The target was a bacterial acyl-CoA transferase, or possibly one domain of it: MPDSTREKALNALLALLETIDGVRAERNEPETETIPSGGLVSLRDGDPGEPEMLLSPLTYEWQHVAEIMVQKQHVDARTRDRDMDVILQAIDIAIDADCTLGGAVDLARLGAPEIITEAVEGAATIKAIRLPVLLEYTTTTPLG

The starting binder was an antibody Fv: VH: EVTLKESGPALVKPTQTLTLTCTFSGFSFSLDRVGVGWIRQPPGKALEWLANILSEDLKSYNPSLKNRLTISKDTSKNQVVLTMTNMDPVDTATYYCARGLITYIDVWGQGTMVTVSS VL: DIQMTQSPSSLSASVGDRVTITCLASEDIYNRLAWYQQKPGKAPKLLIYAASNLESGVPSRFSGSGSGTDYTLTISSLQPEDFATYYCQQGAGKSWTFGGGTKVEIK

The predicted pose of the binder on its target:
């Protein structure tokens, strides 16, 4: 059975994150305090929202906000900040190079990064940034 | 102008460790949002990717060669270094340093021929 | 690893001919495909990235197409300087792989 358009979009976004050298990419995994040395990029499915329904023919247009959590651990703050910036830029470059995620969506684009100010439990050496990704896609069913 | 130049020994004996240096100019890892990698090509054969480096902790290796390869950088000298252990005659190839953009290579060095023989 | 099957392995063509080279990936590579040209004794040169984007300075007679697992490089009117070996490369996985190459020779 083929994946739904929503599932294909999220898997295409995960595949993009997997192209970034040195990081571990995962989707909807339980949170962990064990951060790989190169960093951890966690995709959450986020909020598909309410679609816009078009008639003639019946179609559903989605503005789906997925969320990416990027985490980097290092004792040296300067190295931690620099490597985080490299990871964020790599994500931006990858989406800019193929903003349809290989045809899985009509458009993918980054939202504004949000620096996480809440303490990561037990880990003053972890930097975390939440990065929303807008996924636009069209379906013929209300399931997405 | 972006340039990359490979340097290292032209001849290596079997079991020895190969060390290759890529000296680059015209870009920086942080300002140009690029990485550096190594690709090899045995005479008359296809290209084979070896390793990439984006930053100190952000590296990737060809899984079939991972336990033989180490990539590192020295930003003070604009250099990337590849080390490959336990060389064998099948490793005879031209070795290329290259600049990459996440999923593809935009600039290649001229390559250096490395022969592995006794 | 994602395997890339490139065909043909060689072809003979005349100046002015339309040339088509194909690459098949073993799984979806999400348009993360590049094409390179390599002349004898020289390093490869980027032609196409992201399946269809022409690199700056590359003549417009080169074009790339395809999606999913099936990709094509087209040279619309072969020129004398286009006799070379062409490689595709996927960048969708953690491990990059190249096709076996297509040697384009003068007829």
């Amino acid at each position: 059975m083929p994946d739904s358009t929503r599932e294909k979009a999220l898997n295409a976004l995960l595949a993009l994150l997997e192209t970034i050298d040195g990081v571990r990419a995962e989707r909807n995994e339980p949170e962990t305090e064990t951060i790989p040395s190169g960093g951890l990029v966690s995709l959450r499915d986020g909020d598909p929202g309410e679609p816009e329904m078009l008639l003639s023919p019946l179609t559903y247009e989605w503005q789906h906000v997925a969320e990416i959590m990027v985490q980097k651990q290092h004792v040296d703050a300067r190295t931690r900040d620099r490597d985080m910036d490299v990871i964020l830029q790599a994500i931006d470059i990858a989406i800019d190079a193929d903003c349809t995620l290989g045809g899985a969506v009509d458009l993918a684009r980054l939202g504004a990064p949000e620096i996480i100010t809440e303490a990561v439990e037990g880990a003053a050496t972890i930097k975390a940034i939440r990065l929303p990704v807008l996924l636009e896609y069209t379906t013929t069913t209300p399931l997405g | 102008e972006v340039t990359l130049k490979e340097s290292g020994p032209a001849l290596v004996k079997p079991t020895q460790t190969l060390t290759l240096t890529c000296t680059f100019s015209g870009f920086s890892f942080s300002l140009d949002r690029v990485g550096v990698g190594w690709i090899r090509q045995p005479p008359g054969k296809a290209l084979e990717w070896l390793a990439n480096i984006l930053s100190e902790d952000l590296k990737s290796y060809n899984p079939s060669l991972k336990n033989r390869l180490t990539i590192s950088k020295d930003t003070s000298k604009n250099q990337v270094v590849l080390t490959m252990t336990n060389m064998d005659p099948v490793d005879t190839a031209t070795y290329y340093c290259a600049r990459g953009l996440i999923t593809y290579i935009d600039v290649w060095g001229q390559g250096t021929m490395v022969t592995v023989s006794s | 690893d994602i395997q890339m099957t490139q065909s043909p392995s060689s072809l003979s063509a005349s100046v002015g001919d339309r040339v088509t080279i194909t690459c098949l990936a073993s799984e979806d590579i999400y348009n993360r495909l590049a094409w390179y040209q390599q002349k004898p004794g020289k390093a490869p040169k980027l032609l196409i990235y992201a399946a269809s984007n022409l690199e700056s300075g590359v003549p417009s007679r080169f074009s790339g197409s395809g999606s999913g697992t099936d990709y094509t490089l087209t040279i619309s009117s072969l020129q004398p300087e286009d006799f070379a070996t062409y490689y595709c490369q996927q960048g969708a996985g953690k491990s990059w792989t190249f096709g076996g190459g297509t040697k384009v020779e003068i007829k």

The site covered two target helices, one carrying A12, A15, L16 and T19 and the other V86, Q89, A90, I93 and A94, plus loops around D21 and D98. The light chain faced mainly the first helix, while the heavy chain covered the second and the D21 loop.

Every structure and binding effect described here was computed, not measured. Numbering is sequential along each chain, and residues without a heavy-chain or light-chain label belong to the target.

## Step 1: Heavy-chain 55 and 102

Let's talk about heavy-chain S to L at position 55 and I to L at position 102. The pair was predicted to help binding and became the running best.

In CDR-H2, heavy-chain S55 had hydrogen-bonded to D83. Leucine gave that up and lay against V86, Q89, A90 and I93, a largely nonpolar helix face. In CDR-H3, heavy-chain 102 shifted from A90 and I93 to I93 and A94. Among other adjustments, light-chain R32 gained a salt bridge to D98, and heavy-chain R33 lost its hydrogen bond to Q89. Burying more hydrophobic surface plausibly helped, though neither mutation was tested alone.

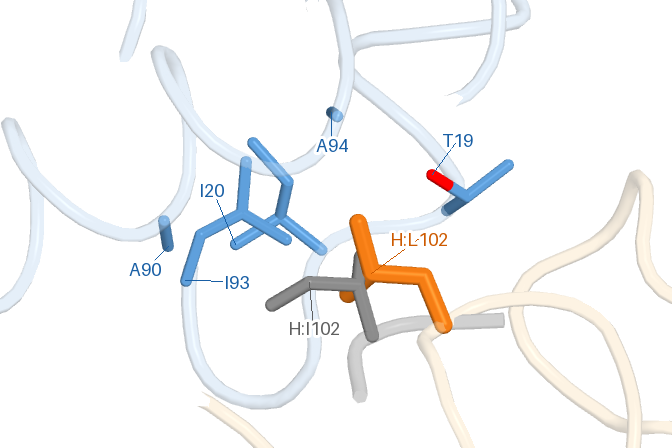
Heavy-chain I to L at position 102, with the old side chain gray, the new one orange, and target T19, I20, A90, I93 and A94 blue. Only one of the repeated predictions is pictured each time, with dashes for its possible hydrogen bonds; the text counts only contacts that most of the models share.

## Step 2: Heavy-chain 102

The complex bearing heavy-chain L to F at position 102 was predicted to be looser than with the running best, so leucine stayed.

Phenylalanine kept I93 and A94 and added A90, so the contacts alone did not explain the loss. A rigid ring may have fitted less comfortably than the smaller leucine.

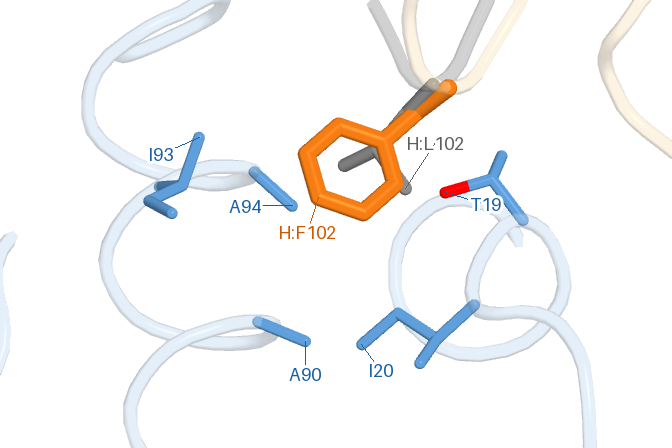
Heavy-chain L to F at position 102, beside target A90, I93 and A94.

## Step 3: Light-chain 30 and 92

In the variant with light-chain Y to N at position 30 and A to G at position 92, the predicted interaction was greatly weakened. Both mutations were dropped.

Light-chain Y30, in CDR-L1, had covered N11, A12 and A15, while light-chain A92, in CDR-L3, only grazed A15 and T19. The variant could not be placed reliably on the target. Alanines leave a shallow surface that a ring covers well, so losing tyrosine was a plausible cause.

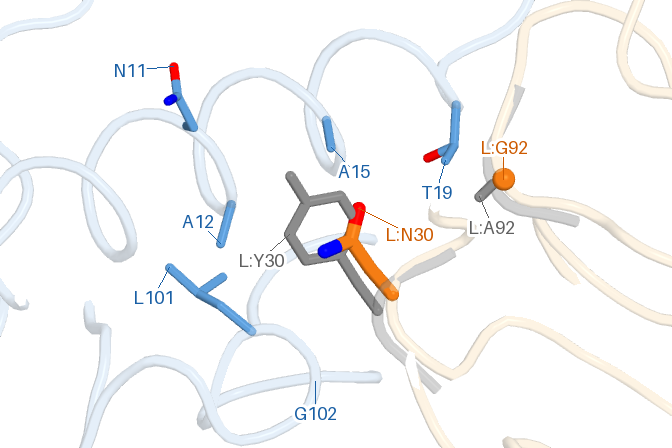
Light-chain Y to N at position 30 and A to G at position 92, with target N11, A12, A15 and T19.

## Step 4: Heavy-chain 101, light-chain 32

Take heavy-chain L to Q at position 101 with light-chain R to N at position 32. They hurt predicted binding badly, and the running best stood.

Heavy-chain L101 had merely brushed I93, whereas light-chain R32 had rested on L16 and paired with D98. No dependable binding geometry emerged. Short, neutral asparagine cannot form that salt bridge, which may have mattered, although the glutamine could also have disturbed CDR-H3.

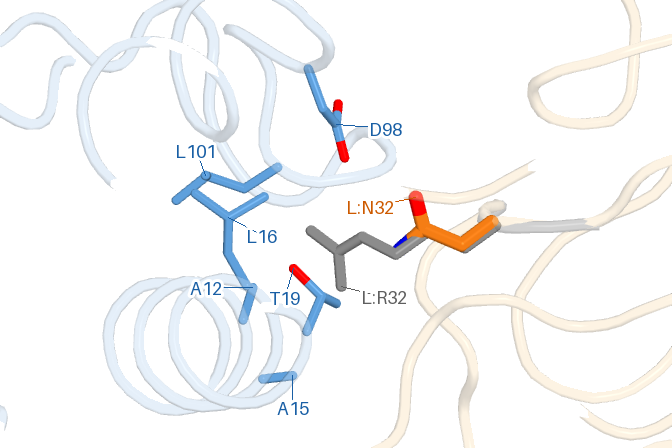
Light-chain R to N at position 32, overlaid on the earlier pose near target L16 and D98.

## Step 5: Heavy-chain 52, light-chain 30

With heavy-chain N to F at position 52 and light-chain Y to T at position 30, the complex was expected to be much looser. Neither was kept.

Heavy-chain N52 had sat just within reach of D21, and the variant's own placement was uncertain. Phenylalanine would be a poor neighbor for that carboxylate, and threonine was probably too small to replace the ring over A12 and A15.

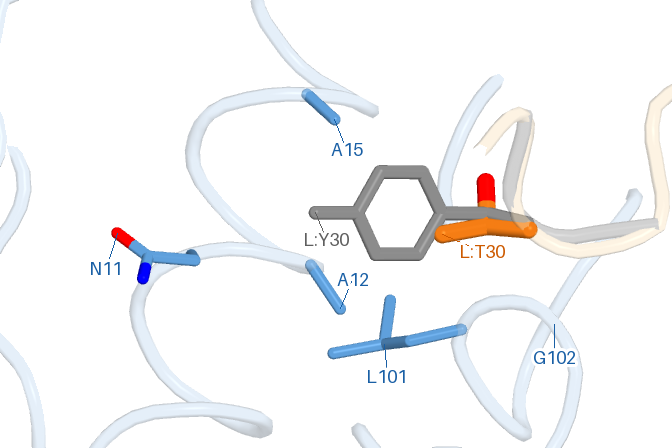
Light-chain Y to T at position 30, overlaid on the earlier pose near target N11, A12 and A15.

## Step 6: Heavy-chain 54

In the variant with heavy-chain L to F at position 54, the modelled interaction was strengthened, making it the running best.

Leucine had only skimmed D21 and A90, while phenylalanine pressed against D21 and I93. The ring apparently filled space between the target's loop and helix. Heavy-chain S60 also gained a hydrogen bond to the G22 backbone and light-chain R32 reached T19, while heavy-chain L102 lost I93 and light-chain Y30 lost N11.

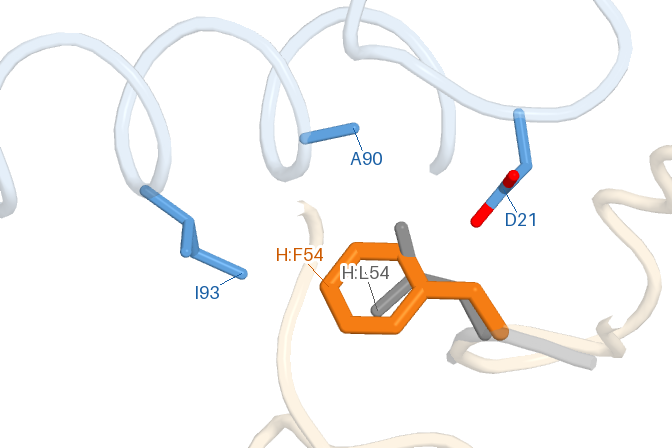
Heavy-chain L to F at position 54, with target D21, A90 and I93.

## Step 7: Heavy-chain 52, 54 and 55

Consider heavy-chain N to Q at position 52, F to L at position 54 and L to F at position 55. The set sharply reduced predicted binding and was discarded.

There was no trustworthy pose to inspect. The reversion removed the ring that had just helped at D21 and I93, and a ring next door, where leucine had covered V86, A90 and I93, did not compensate in this combination.

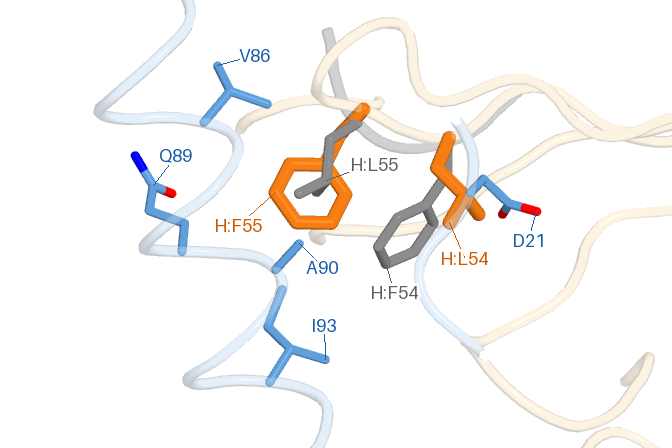
Heavy-chain F to L at position 54 and L to F at position 55, overlaid on the earlier pose near target D21, V86, A90 and I93.

## Step 8: Heavy-chain 33 and 55

The complex carrying heavy-chain R to K at position 33 and L to W at position 55 was computed to be far looser, leaving the running best unchanged.

Heavy-chain R33, in CDR-H1, had formed a salt bridge with D92 and leaned on I93. The new contacts could not be assigned with confidence. Lysine preserved the charge, so I would suspect tryptophan of crowding the helix around A90, without ruling out lysine's shorter reach.

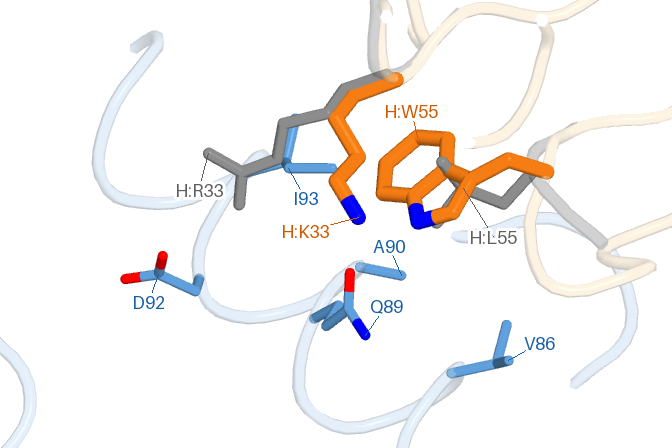
Heavy-chain R to K at position 33 and L to W at position 55, overlaid on the earlier pose near target V86, A90, D92 and I93.

## Step 9: Heavy-chain 31, 54 and 102

With heavy-chain L to T at position 31, F to L at position 54 and L to I at position 102, the predicted interaction was much weaker. None carried forward.

Heavy-chain 31 made no consistent target contact either way. Heavy-chain L54 again only skimmed D21 and A90, and heavy-chain 102 moved from T19, I20 and A94 to I93 and A94. Losing the ring probably contributed, but the other mutations may have added to the cost.

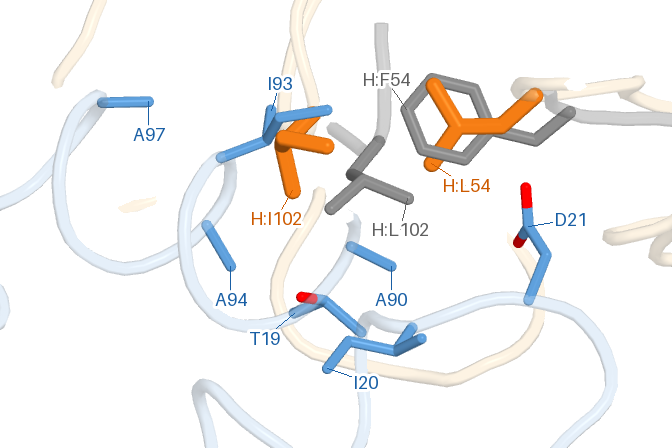
Heavy-chain F to L at position 54 and L to I at position 102, with target T19, I20, D21, I93 and A94.

## Step 10: Heavy-chain 59 and 60, light-chain 30

Let's look at heavy-chain K to N at position 59 and S to Y at position 60, plus light-chain Y to E at position 30. They were predicted to hurt binding severely and were dropped.

No convincing complex emerged. Heavy-chain K59 had bonded to G22 backbone to backbone, which asparagine could in principle also do. Heavy-chain S60 had hydrogen-bonded to D21, where tyrosine may not have fitted, and glutamate would have put a charge over nonpolar A12 and A15.

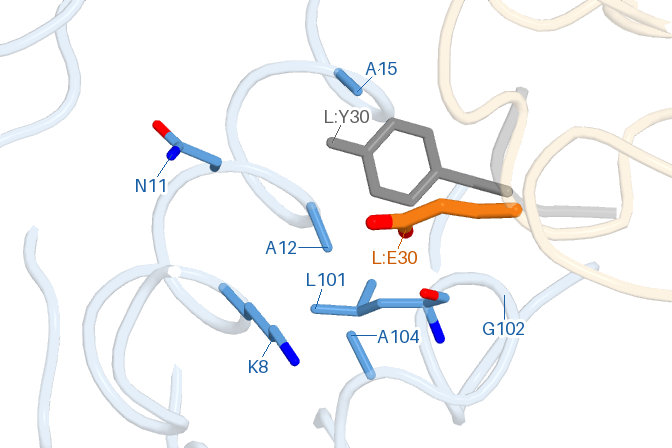
Light-chain Y to E at position 30, overlaid on the earlier pose near target K8, N11, A12 and A15.

## Step 11: Heavy-chain 33 and 35, light-chain 92

The complex bearing heavy-chain R to G at position 33 and G to R at position 35, plus light-chain A to G at position 92, was predicted to be tighter. It became the running best.

Heavy-chain 33 surrendered its D92 salt bridge and most of its contact with I93. Heavy-chain 35, previously without a stable contact, now formed a salt bridge with D21 and a hydrogen bond to the T19 backbone. Heavy-chain F54 added A90, and light-chain 92 still only grazed A15 and T19. The positive charge seemed better placed at D21, although no variant isolated that move.

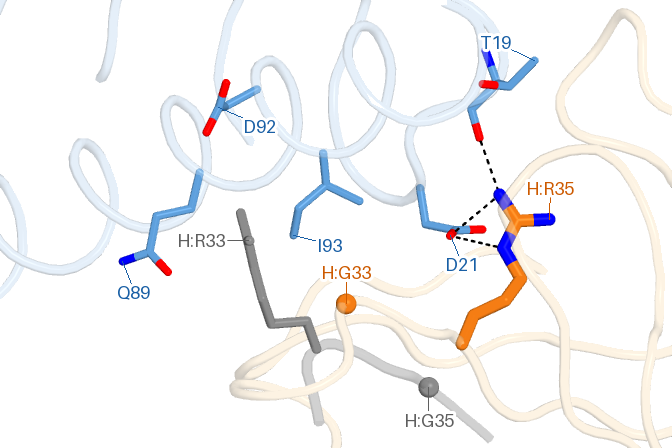
Heavy-chain R to G at position 33 and G to R at position 35, with target T19, D21, D92 and I93.

## Step 12: Heavy-chain 55, light-chain 92

In the variant with heavy-chain L to V at position 55 and light-chain G to A at position 92, the computed interaction was weakened, so the running best held.

Valine retained V86 and A90 but lost Q89 and I93, while light-chain 92 kept the same marginal contacts. Valine's shorter reach along the helix was the likelier explanation.

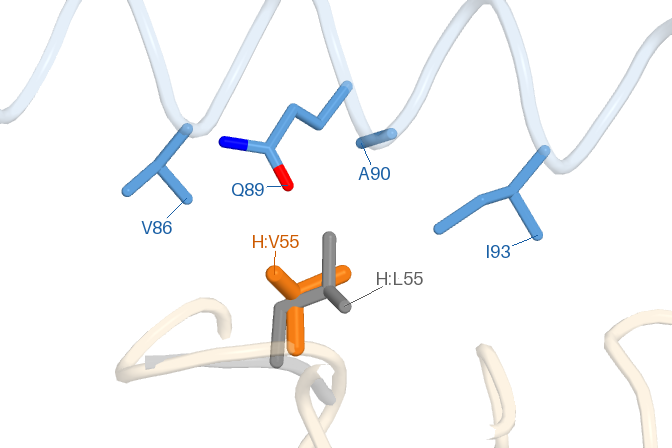
Heavy-chain L to V at position 55, with target V86, Q89, A90 and I93.

## Step 13: Heavy-chain 52, light-chain 91 and 93

Now take heavy-chain N to Y at position 52, with light-chain G to Y at position 91 and G to L at position 93. Predicted binding suffered greatly, and none was kept.

The original residues had lightly touched E18, T19 or D21, and the variant found no reliable pose. Light contact need not mean spare room: the larger side chains may have clashed, or CDR-L3 may have needed glycine's backbone freedom.

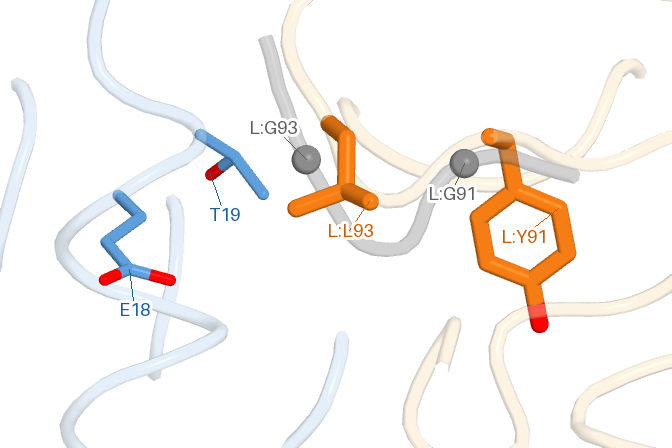
Light-chain G to Y at position 91 and G to L at position 93, with target E18 and T19.

## Step 14: Heavy-chain 54, light-chain 92 and 93

The complex with heavy-chain F to S at position 54, plus light-chain G to L at position 92 and G to Y at position 93, was predicted to be much looser. The running best stayed.

The binding geometry was again uncertain. Serine was presumably too small to cover D21, A90 and I93 as the ring had, and bulk in CDR-L3 may have crowded A15, E18 and T19.

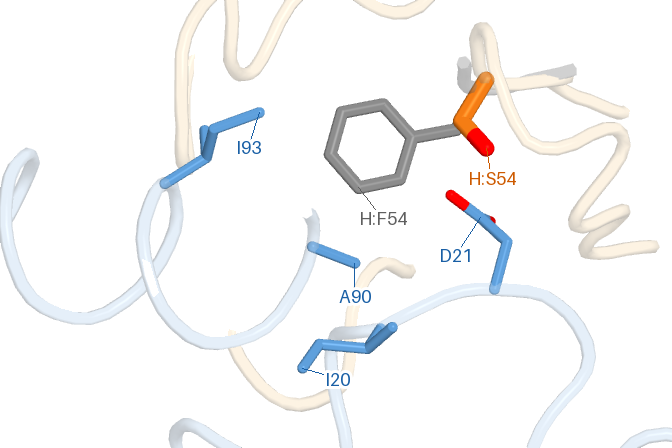
Heavy-chain F to S at position 54, overlaid on the earlier pose near target I20, D21, A90 and I93.

## What the predictions favored

The overall best came from step 11. It carried heavy-chain G33, R35, F54, L55 and L102 and light-chain G92, and was predicted to bind far better than the start, with a confidently modelled interface.

Its sequence was: VH: EVTLKESGPALVKPTQTLTLTCTFSGFSFSLDGVRVGWIRQPPGKALEWLANIFLEDLKSYNPSLKNRLTISKDTSKNQVVLTMTNMDPVDTATYYCARGLLTYIDVWGQGTMVTVSS VL: DIQMTQSPSSLSASVGDRVTITCLASEDIYNRLAWYQQKPGKAPKLLIYAASNLESGVPSRFSGSGSGTDYTLTISSLQPEDFATYYCQQGGGKSWTFGGGTKVEIK

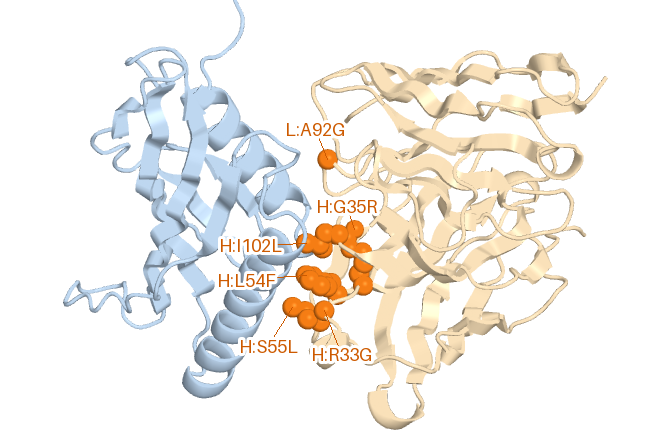
The final complex, with the target pale blue, the binder pale orange, and side chains differing from the start as orange spheres.

Along the helix from V86 to A94, the predictions favored hydrophobic side chains of matched size: phenylalanine at heavy-chain 54, the only gain isolated by a single mutation, and leucines at heavy-chain 55 and 102. At the D21 loop they favored polar partners, namely heavy-chain R35, heavy-chain S60 and the backbone of heavy-chain K59. On the other side, they favored keeping aromatic light-chain Y30 over A12 and A15, and long, positive light-chain R32 against L16 and D98.

They disfavored phenylalanine at heavy-chain 102. Less directly, since these came in combinations, they argued against shrinking heavy-chain 54, using valine or an aromatic at heavy-chain 55, replacing the light-chain Y30 ring with a smaller polar residue, and adding bulk at heavy-chain 52 or light-chain 91 to 93.